User: The target is a recombinase family protein from an unclassified Lysobacter.

Target sequence: MSIINDALRIAIYCQSAQTDADYIAYQREGVRKVIDRCTSGEVEVEHYSDDGLDVDRDARPGFQRLLADAAGGTIDCIAVTGWNRLAASELGVQMLARFFRKHGVLVVECRLREGLVVRLAA

Starting nanobody, numbered sequentially along the chain: QVQLQESGGGLVQAGGSLRLSCAASGHTLEDYSMGWFRQAPGKEREFVGAIGWEGGSTSYADSVKDRFTISRDNAKNTVYLEMNNLKPEDTAVYYCAASQFPGGLLFKQAIYAYWGQGTQVTVSS

Predicted starting complex, target first:
Amino acid sequence: MSIINDALRIAIYCQSAQTDADYIAYQREGVRKVIDRCTSGEVEVEHYSDDGLDVDRDARPGFQRLLADAAGGTIDCIAVTGWNRLAASELGVQMLARFFRKHGVLVVECRLREGLVVRLAA
Amino acid sequence: QVQLQESGGGLVQAGGSLRLSCAASGHTLEDYSMGWFRQAPGKEREFVGAIGWEGGSTSYADSVKDRFTISRDNAKNTVYLEMNNLKPEDTAVYYCAASQFPGGLLFKQAIYAYWGQGTQVTVSS
């Protein structure tokens, strides 16, 4: 391959336990602004969401698609407002972090209230 | 905002050594991952190496591995690229860059929001 793909492939994941399209849009737009401020060059964004679905109790089609794509090697980085969108417990966070690390996927938290990216957690 | 300035470039004979510096102002580099990239005329900018914020972990492109060393001096707010056994193929403009991302993706240009203006390195045969 003559060109190494330098595009940063970001999955923005949004979740709300209550059906609330405005809150999903708020998360999506806020995370995108943080990503835009902290990146340069070519960024490809794919959106995933689970509106009205509880992290703990519900099957989440958006999250399932996210996991499949992460395992399939199409995602470099998952951006969320917090790990609580992905997992309901510390054990769940640890298991997901191991899964994403295995597949070469970085998870970053984008803190919307600060307007700035706080040093991103590994 | 972080402002970055490279220095230390110049003309050197093949087999020689050179140390580049990247000084930062406006913010401390202590909390940033730092990368070095280079671009030869008519070619795409390519990854040279990077150093993470925590622990000082380093990574290098295969073409410079074992010849180049990245280090940082947080007290001077400066990152260095020590280049040894230089080859004509190393001729390029060298850029330093800063990222708020943790490790794992430091070879990707897109995660670096801040870039220096570059310093020319020319290696004669």

Expert: Every structure and binding effect described here is a computational prediction, not a measurement.

User: In the first trial, does G103->N + L105->K + I111->Y + Y112->G strengthen the binder's hold?

Expert: No, predicted binding is far weaker, with no reliable pose. In the starting CDR3, G103 grazes target L106, L105 rests against target D76 and L106, I111 meets target L8, and Y112's backbone hydrogen-bonds to target S40. No single edit can be blamed.

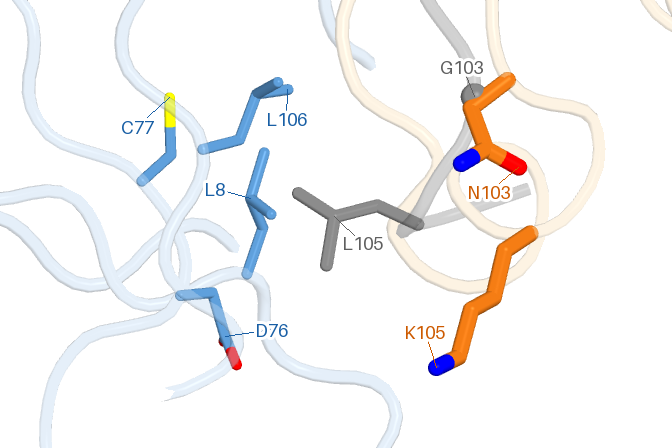
L105->K and G103->N are overlaid on the earlier pose near target L8, D76 and L106, with old side chains gray, new ones orange and target residues blue. Only one of the repeated predictions is pictured each time, with dashes for its possible hydrogen bonds; the text goes by what most predictions agree on, which may be fewer bonds.

User: How would E54->V + F101->Y + A110->G + I111->L change engagement?

Expert: Predicted engagement drops sharply, and no pose is dependable. E54 in CDR2 has no lasting contact, but in CDR3, F101 lies against target C38, T39 and V108, while A110 and I111 cover target L8. Disturbing this largely nonpolar packing may be the cost.

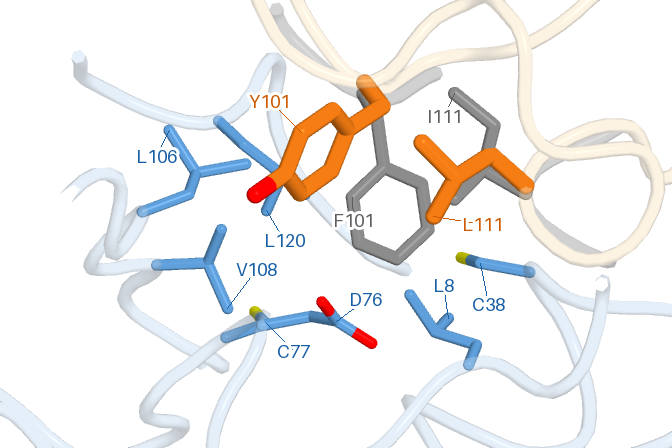
F101->Y and I111->L are overlaid on the earlier pose near target L8, C38 and V108.

User: Does L105->E reduce affinity?

Expert: Yes, predicted affinity decreases. Glutamate keeps leucine's contact with target D76 but loses target L106, and brings a negative charge beside that aspartate. Repulsion and lost hydrophobic packing probably outweigh the contacts that binder W53 and F101 gain.

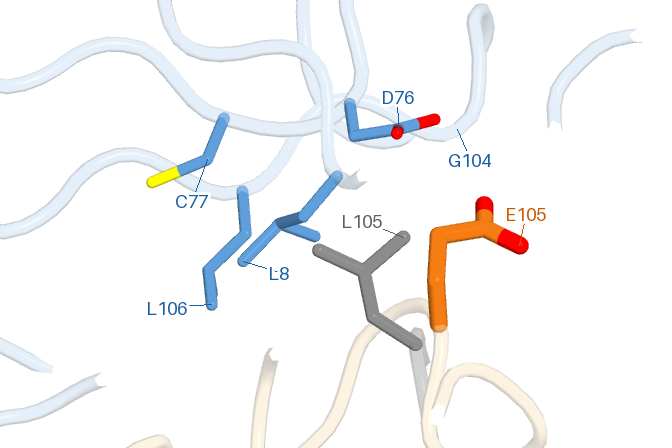
L105->E is shown near target D76 and L106.

User: Does K108->E strengthen binding?

Expert: No, modelled binding is much weaker, without a credible pose. This CDR3 lysine forms a salt bridge with target D76, touches target L8 and hydrogen-bonds to the backbone of target A7. Glutamate would likely repel D76 and cannot donate that hydrogen bond.

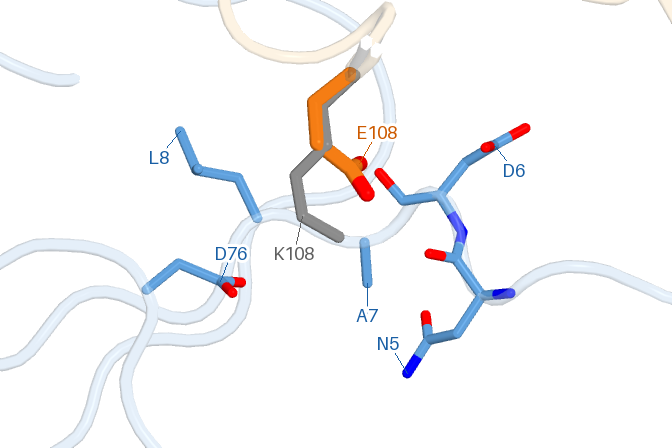
K108->E is overlaid on the earlier pose near target A7, L8 and D76.

User: How would A110->K change engagement?

Expert: It strengthens predicted engagement and becomes the baseline. Lysine keeps alanine's contact with target L8 and its backbone-to-backbone hydrogen bond with target S40. It also reaches target E42 and V43, hydrogen-bonding to E42's backbone, so its length and polar tip probably help. Binder Q100 now meets target C38 too.

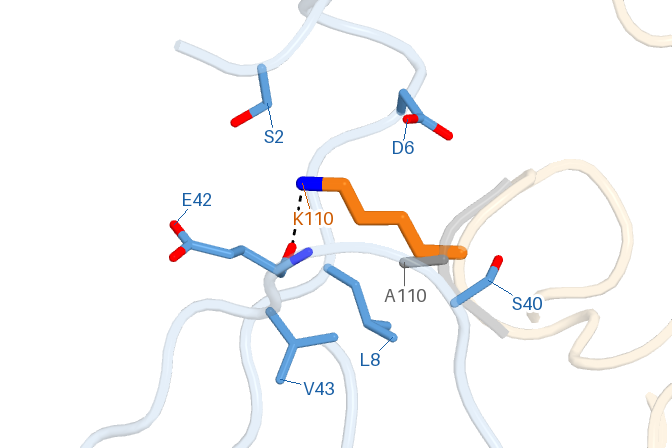
A110->K is shown near target L8, S40, E42 and V43.

User: Does I111->V reduce affinity?

Expert: No, predicted affinity increases, and the edit joins the baseline. Valine, one carbon smaller, sits against target L8 just as isoleucine does. Elsewhere, binder W53 gains target A121 and binder F101 loses target V108. These contacts don't clearly explain the gain.

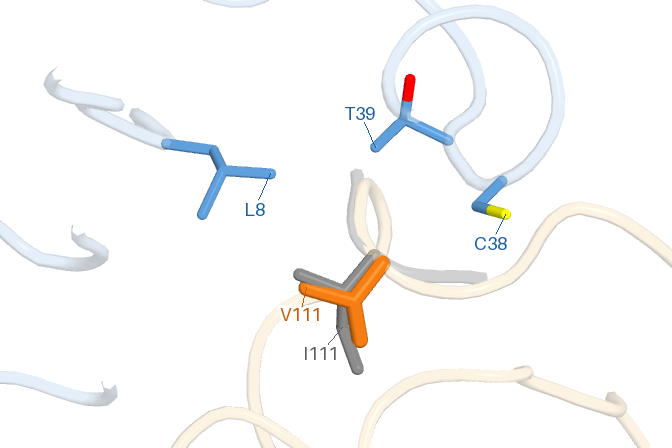
I111->V is shown near target L8, C38 and T39.

User: Does F101->Y + P102->W + G103->N + V111->P strengthen the hold?

Expert: No, predicted binding falls steeply, leaving no trustworthy pose. In the baseline, F101 touches target C38, T39 and L120, and P102 nestles against target L106, V108, L120 and A122. G103 brushes target L106, and V111 meets target L8. Extra bulk may crowd this hydrophobic patch, or the new proline may distort the loop.

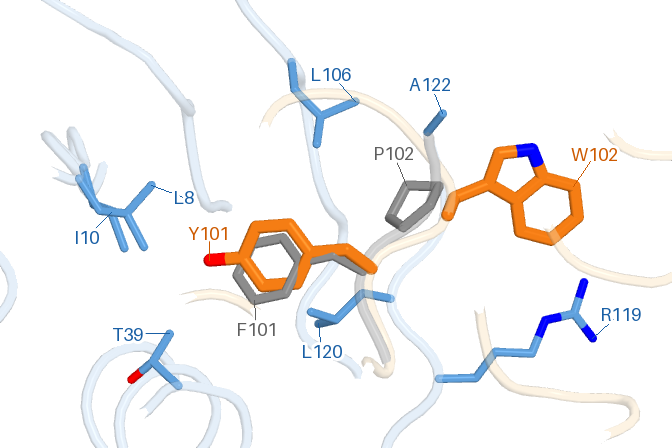
P102->W and F101->Y are overlaid on the earlier pose near target T39, L106 and L120.

User: How would G103->R + L105->M + K110->R + Y112->N change engagement?

Expert: Computed engagement weakens greatly, and the pose becomes uncertain. The original residues touch target L106 and D76 at one end and hydrogen-bond to target S40 and E42 at the other. Methionine and arginine broadly preserve the chemistry at 105 and 110, while losing G103 could restrict the loop's shape, but the effects can't be separated.

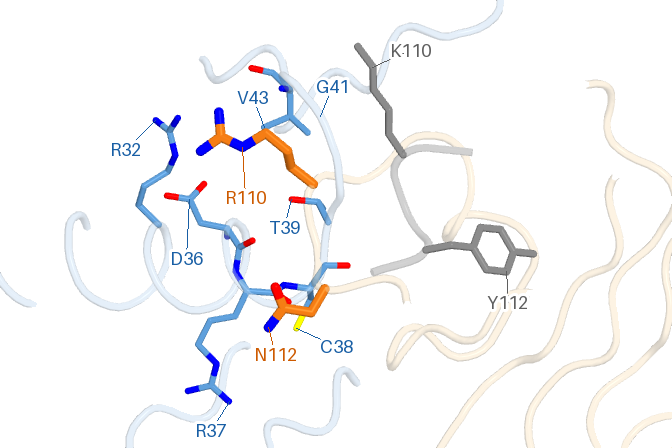
K110->R and Y112->N are overlaid on the earlier pose near target C38, T39 and V43.

User: Does A113->P reduce affinity?

Expert: No, predicted affinity holds about steady, and the baseline keeps alanine. Both residues touch target C38, suggesting that this end of CDR3 accepts either small nonpolar side chain. A new salt bridge from binder D31 to target R119 brings no evident benefit.

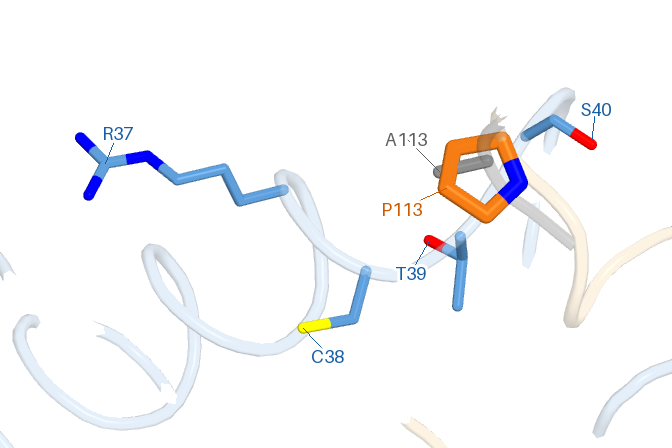
A113->P is shown near target R37, C38 and T39.

User: Does H27->E + F101->Y + L105->I + Y112->H strengthen binding?

Expert: No, predicted binding is far poorer, with no convincing pose. H27 in CDR1 has no stable contact, whereas F101 lies on target C38, T39 and L120, L105 on target D76 and L106, and Y112's backbone bonds to target S40. F101->Y again accompanies a large loss. Its hydroxyl may suit that patch poorly, though it is never tested alone.

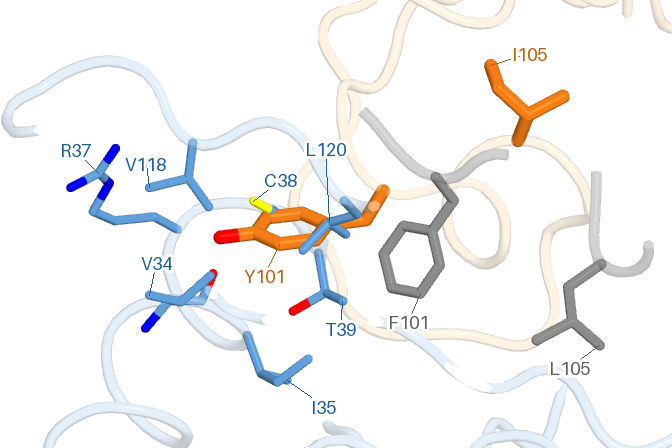
F101->Y and L105->I are overlaid on the earlier pose near target C38, T39 and L120.

User: How would G52->D + P102->V + K110->A + A113->P change engagement?

Expert: It weakens predicted engagement, so the baseline stands. The pose shifts, and A110 keeps the backbone bond to target S40 but loses target L8 and E42. V102 retains target L106, trading target V108, L120 and A122 for V118. P113 still meets target C38, and CDR2 position 52 has no stable contact either way. Removing the helpful lysine plausibly contributes.

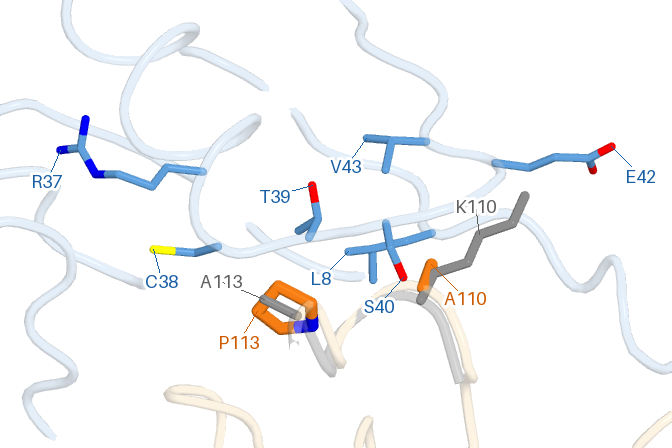
K110->A and A113->P are shown near target L8, C38, S40 and E42.

User: Does F101->I + L105->F + V111->I + Y112->F reduce affinity?

Expert: Yes, predicted affinity drops greatly, and no pose is reliable. The replacements are all hydrophobic, but they reshape the side chains facing target C38, T39, L106 and L8, and undo the favorable valine. Hydrophobicity alone seems insufficient.

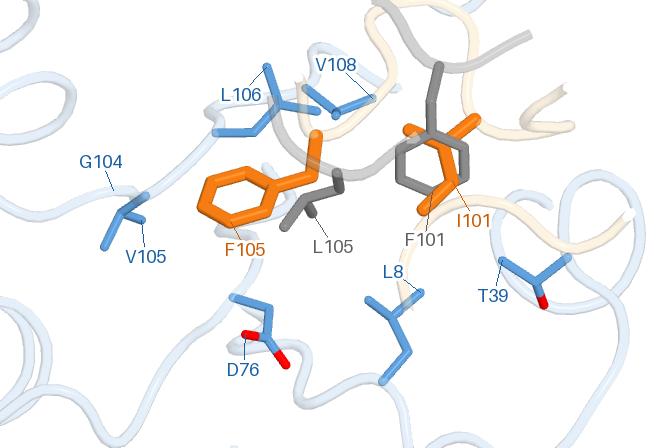
F101->I and L105->F are shown near target L8, T39, D76 and L106.

User: Does F101->I alone strengthen the hold?

Expert: No, modelled binding is far weaker, again without a dependable pose. Phenylalanine's broad, flat ring spans target C38, T39 and L120, which the shorter, branched isoleucine probably cannot do. This edit could by itself account for the previous trial's loss.

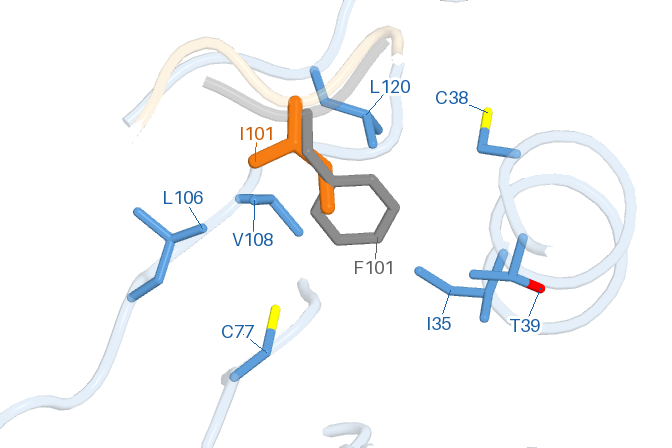
F101->I is overlaid on the earlier pose near target C38, T39 and L120.

User: How would M34->I + P102->V + G104->N + A113->P change engagement?

Expert: It strengthens predicted engagement, and all four edits enter the baseline. V102 again takes up target L106 and V118 in place of proline's wider patch, and P113 keeps target C38. Binder N104 newly grazes the target's G104, while CDR1 position 34 still has no stable contact. Binder Q100 swaps target C38 for a hydrogen bond to target E114's backbone, W53 moves from target R119 and A121 to V118, and E54 reaches target L120. This rearrangement may explain the gain, but no edit earns individual credit.

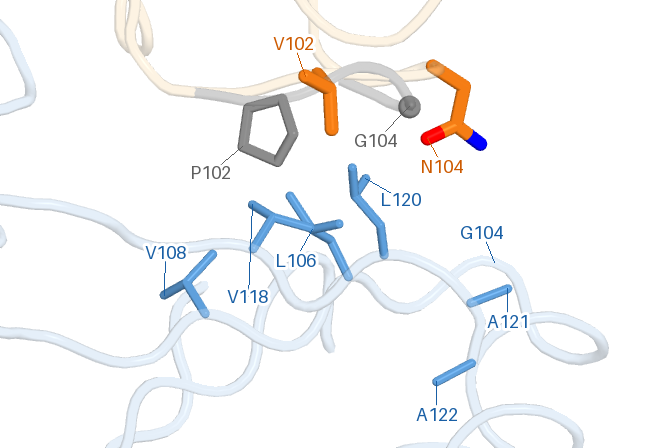
P102->V and G104->N are shown near target G104, L106 and V118.

User: Does L105->F reduce affinity?

Expert: Yes, predicted affinity decreases, so leucine stays. The ring keeps target D76 and L106 and adds target L8, and binder F101 also gains contacts. However, binder Q100 loses its hydrogen bonds to the backbone of target E114 and L116, and V102 loses target V118. The added bulk may push the loop out of place.

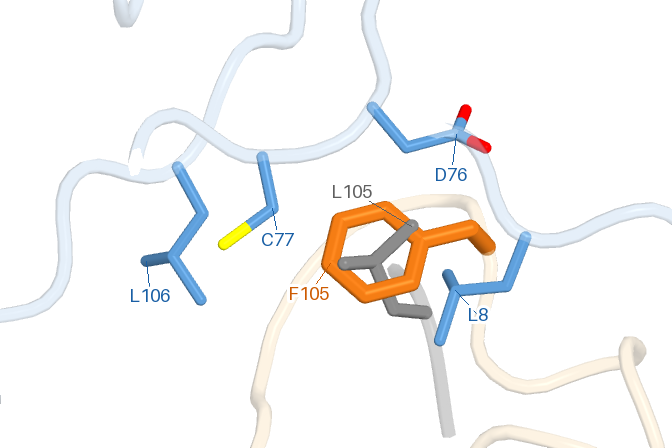
L105->F is shown near target L8, D76 and L106.

User: Which design is best overall, and what does this target want?

Expert: The best carries M34->I + P102->V + G104->N + A110->K + I111->V + A113->P. It has a confident modelled interface and is predicted to bind far better than the start.

Final sequence: QVQLQESGGGLVQAGGSLRLSCAASGHTLEDYSIGWFRQAPGKEREFVGAIGWEGGSTSYADSVKDRFTISRDNAKNTVYLEMNNLKPEDTAVYYCAASQFVGNLLFKQKVYPYWGQGTQVTVSS

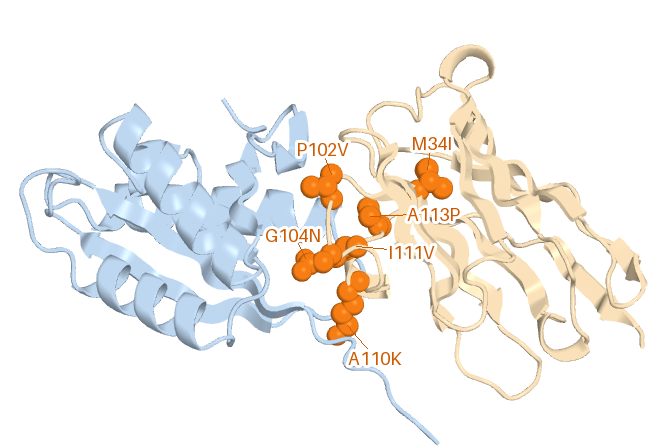
The final complex has the target in pale blue, the binder in pale orange and the changed side chains as orange spheres.

The predictions favor an interface carried by CDR3, supported by CDR2's W53 and E54 around target V118 and L120. They favor phenylalanine at binder 101, finally against target T39 and L116, and leucine at 105 beside target L106. Compact nonpolar residues suit binder 102, 111 and 113, facing target L106, L8 and C38 respectively.

The favored polar contacts largely use the target's backbone: binder Q100 bonds to target E114 and L116, K108 to N5 and A7, and K110 to E42. The binder's backbone at 109, 110 and 112 holds target S40.

The predictions disfavor acidic residues at binder 105 or 108, near target D76, as well as phenylalanine at 105 and isoleucine at 101. Tyrosine at 101 and replacements of G103 or Y112 also look risky, though they appear only in combinations.